Minibinder variants against peptide deformylase

The target is peptide deformylase from Chloroflexus aurantiacus.

Target sequence: MAIRRILRIDDAEDRKILKMQCRPVKLPDRNLKQLVADMFETMRAAHGVGLAAPQIGIPIQLCIIEIPAEYEERADGSVVEVAPAEPYVLINPRIVKMSGEEVMRDEGCLSLPGWYGMVPRQTWVTVEFQDLNGKHHRLRRAGDLLGWAIQHEVDHLNGILFTERIRDLSTLRDITKERDAQPVDQAP

Starting binder: MKLSPGNNKRIRELAIMYYLMKGIPKERVLEHVARLDPDLTPEEIEELYERQKRIYRAIYEARRRR

Here is the predicted structure of the unmutated complex.
């Protein structure tokens, strides 16, 4: 597995690729399993919950999402995992139904590190897609983080950047200007 | 996609954990959460931050021991 470079919205050459209408994936594809593995490694290293193939320079209809594991702190101070991480691989995804109701999401993108802005998103979506084996799936009324991530990642596959959906540009802020990261071990 | 606080409880908790991973200073995290969740008191925000910090440290130490 390998870490891939994440393309930047504020770089002129990277933006050309990020703005492309991605082409469909033809299945089966013997190289796709390794690409997906690289995408998960890349996304996890960047502390994201979703990544689209154009963000690593490959303008195809492929994105991944990982809903993080859930943890609880017990009364004795111990921490336990109460729900596992849920990875998703969406190939040739198509949103086929939407709630029609919007919620404002404070959204960030791995291609614009440190910046967040308020984006209107549907409260749920229904998406059809294929898995790595070419099998067809339908996620009905995906809401919350999953539905939010699906809308963000599918936009990437259509060359739509989250900054283009911001209604009030004054909400676009860099909250991580001191983001020369300090290792977690430096925190008390 | 990256997480941000101010959506629901689960997303807020995860976003704070990711800010901790990136080494963002505590005061910047508290300010951002306060902006997005104006109904939370400063005391509630600090309690949430410290809880997520304890959870993150526990997970990190467990992974180091593998």
């Amino acid at each position: 597995m390998a870490i891939r470079r994440i393309l930047r919205i504020d770089d002129a050459e990277d933006r050309k690729i990020l703005k492309m209408q991605c082409r469909p994936v033809k299945l089966p594809d013997r190289n796709l399993k390794q690409l997906v593995a690289d995408m998960f490694e890349t996304m996890r290293a960047a502390h994201g919950v979703g990544l689209a193939a154009p963000q690593i320079g490959i303008p195809i209809q492929l994105c991944i999402i990982e809903i993080p594991a859930e943890y609880e702190e017990r009364a004795d101070g111990s921490v336990v995992e109460v729900a596992p991480a849920e990875p998703y691989v969406l190939i040739n995804p198509r949103i086929v139904k939407m709630s029609g109701e919007e919620v404002m999401r404070d959204e960030g993108c791995l291609s614009l590190p440190g910046w967040y802005g308020m984006v209107p998103r549907q409260t749920w979506v229904t998406v059809e897609f294929q898995d790595l084996n070419g099998k067809h799936h339908r996620l009905r009324r995906a809401g919350d983080l999953l539905g939010w991530a699906i809308q963000h990642e599918v936009d990437h596959l259509n060359g739509i950047l989250f900054t283009e959906r911001i209604r009030d540009l004054s909400t676009l802020r860099d909250i991580t200007k001191e983001r020369d990261a300090q290792p977690v071990d430096q925190a008390p | 996609m990256k997480l941000s606080p101010g959506n629901n409880k689960r997303i807020r908790e995860l976003a704070i954990m990711y800010y901790l991973m990136k080494g963002i200073p505590k005061e910047r995290v508290l300010e951002h959460v306060a902006r997005l969740d104006p109904d939370l008191t400063p005391e509630e925000i600090e309690e949430l931050y410290e809880r997520q910090k304890r959870i993150y440290r526990a997970i990190y130490e467990a992974r180091r021991r593998r």

All structures and binding outcomes here come from computation, not from measurement.

1. K2R/L14F ranks worse than the starting design, which remains the parent. In the binder's N-terminal loop, Arg2 keeps the backbone hydrogen bond to target Gly108 but loses the packing that Lys2 has with Cys109, Leu110 and Tyr116. Phe14, in helix 1, touches target Pro68 just as leucine does. Helix 2 also sheds contacts, and the cost cannot be assigned to either mutation from this pair.

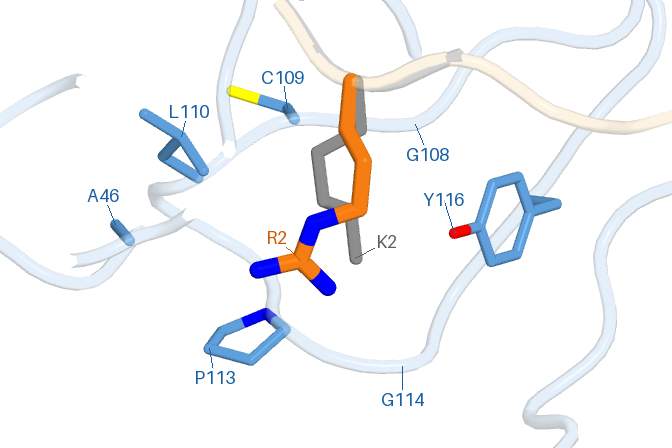
K2R near target Gly108, Cys109, Leu110 and Tyr116, with the old side chain gray, the new one orange and target residues blue. Each close-up shows one of several predicted models, with close polar atoms joined by dashes; some don't hold up in repeat predictions, and the text doesn't count them.

2. With I11W/L36Y, the modelled interface deteriorates, and the parent stays. Trp11 in helix 1 retains isoleucine's contacts with target Leu145 and Trp148 and adds Arg105 and Asp144. Tyr36 in helix 2 leaves target Asp106 for Met118 and a hydrogen bond to Arg173. The added contacts do not explain the decline, though one or both rings may be too bulky.

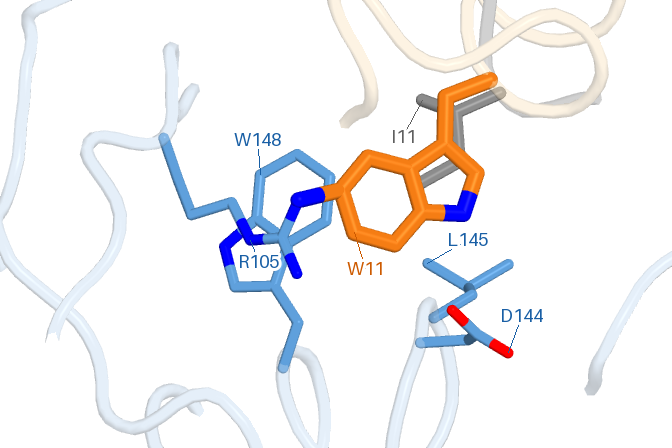
I11W with target Arg105, Asp144, Leu145 and Trp148.

3. K2Q/H32E is predicted to strengthen binding and becomes the parent. Gln2 keeps the backbone bond to target Gly108, gives up Leu110 and adds a hydrogen bond to the Cys109 backbone. In helix 2, Glu32 trades histidine's hydrogen bond to target Asp106 for a salt bridge with Arg173, although its negative charge now sits near Asp106. Either new polar interaction could contribute to the gain.

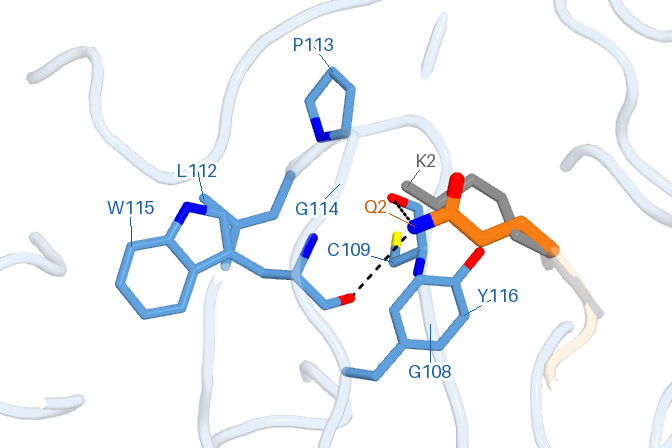
K2Q with target Gly108, Cys109, Trp115 and Tyr116.

4. Y19W is computed to be favorable and is carried forward. Like the tyrosine it replaces, this helix 1 tryptophan lies against target Tyr116 and Ile175, but it also hydrogen-bonds to Tyr116. A broad ring with a donor NH plausibly suits this partly polar patch. Elsewhere, binder Arg10 gains a salt bridge with target Asp144, while Leu3 and Ser4 each lose an interaction.

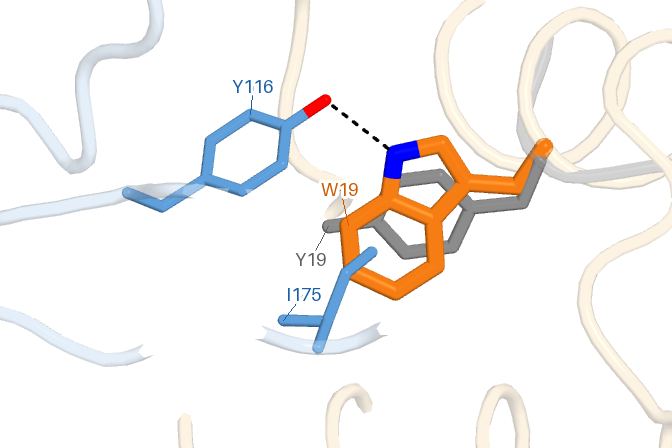
Y19W with target Tyr116 and Ile175.

5. The modelled interface improves with Y18L/R35Y, making this variant the parent. Leu18 in helix 1 touches only target His47, whereas tyrosine also reaches Val49 and Pro68. In helix 2, Arg35 sits near the target's positive Arg173 and Arg179; the neutral Tyr35 rests against both. Relief of repulsion is a reasonable explanation, though the mutations are not separated. Binder Leu3 and Ser4 also recover their lost interactions.

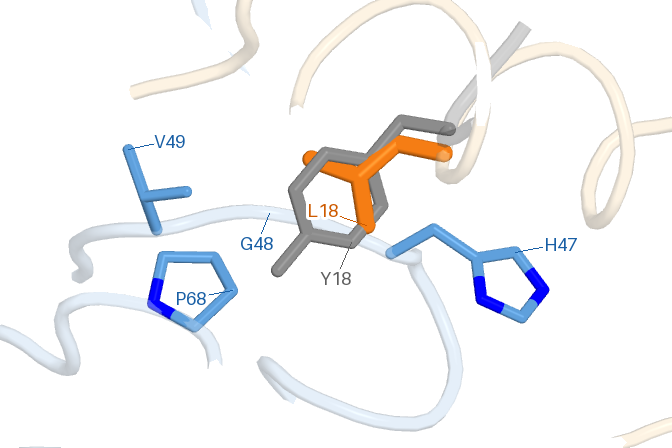
Y18L with target His47, Gly48, Val49 and Pro68.

6. Q2R/E31R ranks far worse and is dropped. Arg2 hydrogen-bonds to the backbone of target Ala46, replacing glutamine's bonds to the Cys109 and Trp115 backbones. In helix 2, Arg31 forfeits glutamate's salt bridge with target Arg179 and only grazes Glu178. Binder Ser4 loses its bond to the target Asp106 backbone, and both Asn8 and Arg10 let go of target Asp144.

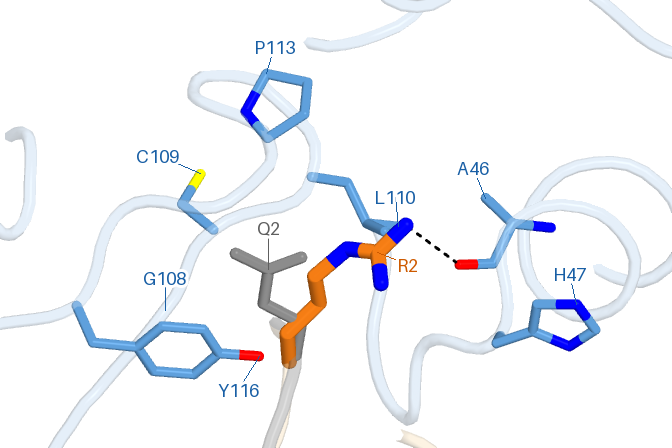
Q2R with target Ala46, Gly108, Cys109, Leu110 and Tyr116.

7. L14F/I59V leaves the ranking about level, so the parent is kept. Phe14 spreads from target Pro68 onto Ile67, Glu70 and Leu145, and the smaller Val59 in helix 3 still meets target Tyr71. The ring's wider reach brings no net benefit in this pair. Its apparent tolerance also points to Arg2 as the likelier problem in variant 1.

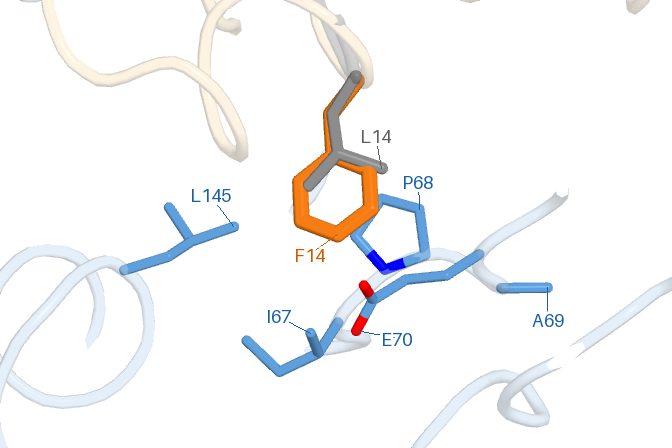
L14F with target Ile67, Pro68, Glu70 and Leu145.

8. Q2R alone is predicted to weaken binding and is not retained. Arginine again bonds to the target Ala46 backbone instead of Cys109 and Trp115, and the same interactions of binder Ser4, Asn8 and Arg10 disappear as in variant 6. Those losses therefore need no mutation at position 31. The long, positive side chain may be shifting the loop and the start of helix 1.

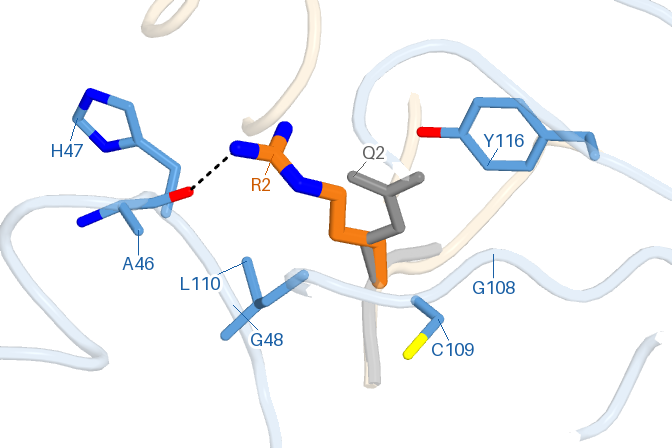
Q2R with target Ala46, Gly108, Cys109, Leu110 and Tyr116.

9. With Q2R/R28Q, the modelled interface deteriorates sharply, and the parent stands. Arg2 now touches only target Tyr116, having lost even the backbone bond to Gly108. In helix 2, Gln28 still contacts target Ile175 and hydrogen-bonds to Lys177, but lacks Arg28's bond to the Ile175 backbone. The decline exceeds that of Q2R alone, suggesting that Arg28 helps seat the binder despite the nearby positive charge of target Arg179.

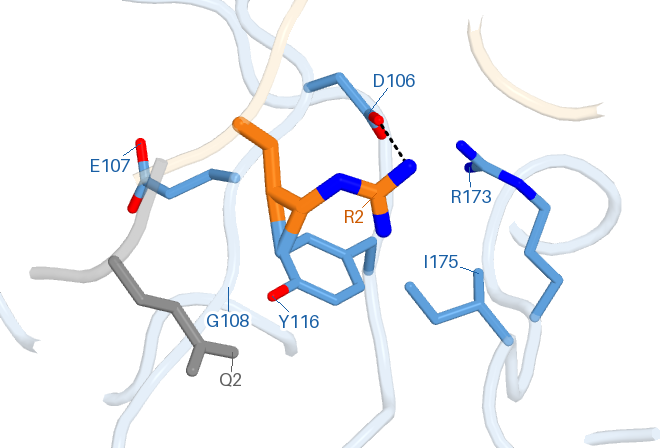
Q2R, with the old binder laid onto the new pose, near target Asp106, Gly108 and Tyr116.

10. E31R makes little difference to predicted binding, and the parent is unchanged. The salt bridge to target Arg179 gives way to a marginal contact with Glu178, while binder Arg28 is no longer near Arg179. The bridge seems dispensable, or its loss is offset by reduced repulsion. The steep fall in variant 6 thus appears to depend on the combination with Q2R.

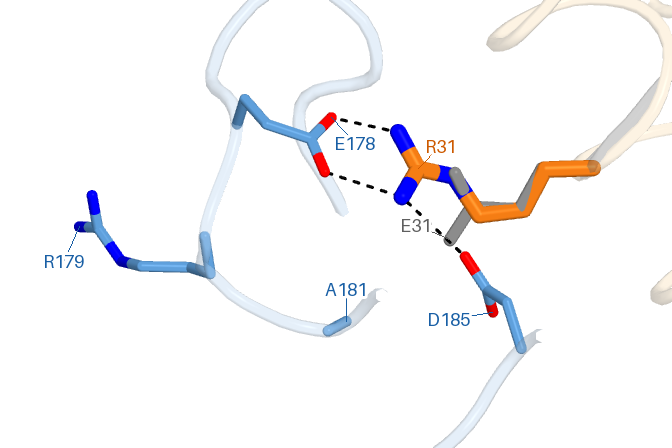
E31R with target Glu178 and Arg179.

11. M1L/E31A ranks about the same as the parent and is not adopted. Leu1 preserves methionine's backbone bonds to target Val49, Gly50 and Glu153 and its fit against Val49, Trp148, Ala149 and His152, and adds Glu107. Either flexible or branched hydrophobic side chains seem to suit this pocket. Ala31 makes no lasting contact with the target, again suggesting that its salt bridge is optional.

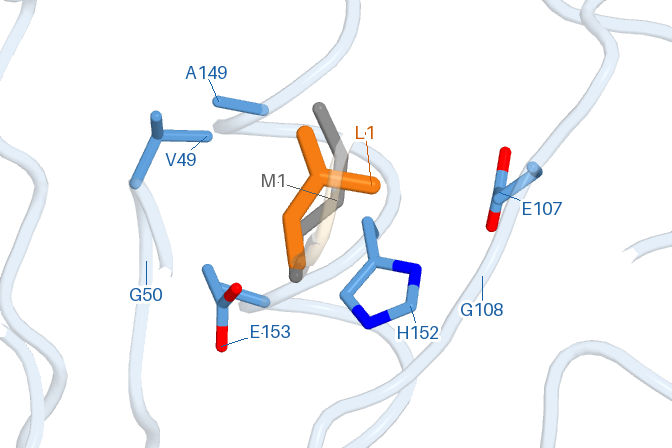
M1L with target Val49, Gly50, Glu107, Ala149, His152 and Glu153.

12. E27Q is computed to be essentially neutral, so the parent remains. Neither glutamate nor glutamine at this helix 2 position engages the target consistently, which probably explains why removing the charge matters so little.

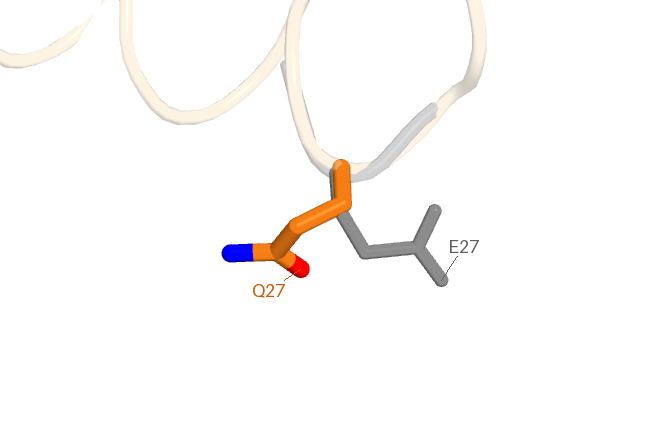
E27Q, with no target residue close enough to be drawn.

13. Predicted binding holds roughly steady with Q2E/M21L, which is not carried forward. Glu2 keeps the Gly108 backbone bond and lies against target Cys109, Leu110 and Tyr116, but lacks glutamine's bonds to the Cys109 and Trp115 backbones. Leu21 in helix 1 meets target His47 as methionine does. Losing those bonds is therefore unlikely to be the whole problem with Arg2; length or positive charge may matter more.

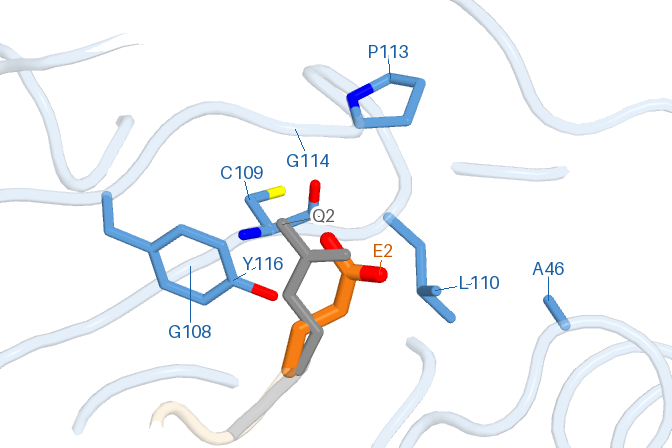
Q2E with target Gly108, Cys109, Leu110 and Tyr116.

14. S4T/I59S is predicted to diminish binding greatly and is discarded. In the N-terminal loop, Thr4 still hydrogen-bonds to target Asp106, but no longer to its backbone. Ser59 still touches target Tyr71, though with a small polar group in place of a hydrophobic one. Binder Asn8 loses target Asp144, and new bonds from Met21, Arg63 and Arg66 do not compensate. Crowding by threonine's methyl group or poorer burial of Tyr71 could be responsible.

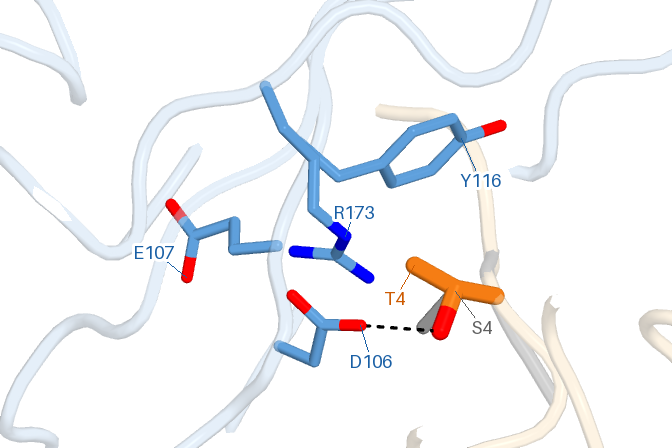
S4T with target Asp106, Glu107, Tyr116 and Arg173.

15. Q2R/I55L is computed to be strongly unfavorable, and the parent is retained. Arg2 again bonds to the target Ala46 backbone, with the same losses at Asp106 and Asp144 as in variant 8. In helix 3, Leu55 keeps target Glu73 and Val79 but loses isoleucine's contacts with Tyr71 and Glu72. Since the drop is larger than for Q2R alone, isoleucine's shape may fit this strand better.

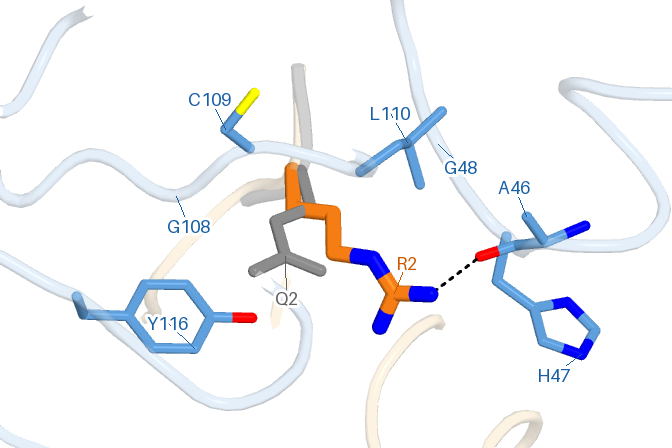
Q2R with target Ala46, Gly108, Cys109, Leu110 and Tyr116.

The best design is variant 5, which carries K2Q/Y18L/Y19W/H32E/R35Y. It ranks far better than the start, and its interface is predicted with confidence.

Final binder: MQLSPGNNKRIRELAIMLWLMKGIPKERVLEEVAYLDPDLTPEEIEELYERQKRIYRAIYEARRRR

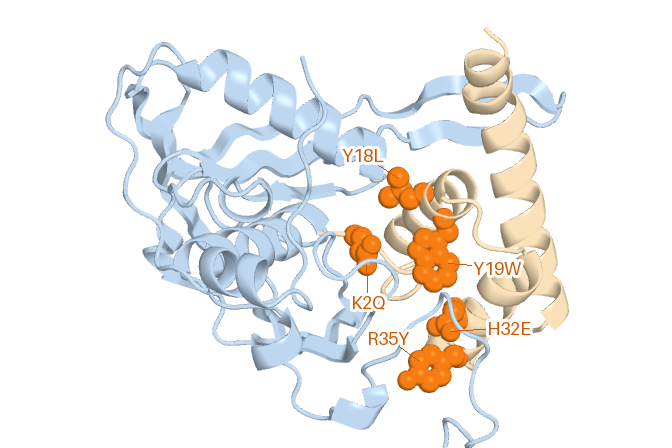
The final complex, with the target pale blue, the binder pale orange and side chains that differ from the start as orange spheres.

For this target, the predictions favor an N-terminal loop held by backbone hydrogen bonds to target Val49, Gly50, Gly108, Tyr116 and Glu153. It suits methionine or leucine at binder position 1, glutamine or glutamate at 2, and the retained Leu3 and Ser4. In helix 1, Ile11 covers target Leu145 and Trp148, and Asn8 and Arg10 engage Asp144. Tryptophan at 19, against target Tyr116 and Ile175, is the only gain traced to a single mutation.

Facing target Arg173 and Arg179, the favored designs carry an acidic residue at binder position 32 and a neutral aromatic at 35, although each arrives with a partner mutation. They keep Arg28 for its bonds to the target backbone, and branched hydrophobic residues at 55 and 59 beside target Tyr71. Binder positions 14, 21, 27 and 31 appear tolerant of the substitutions tried. The predictions argue most clearly against arginine at position 2, and also against the pairs I11W/L36Y and S4T/I59S.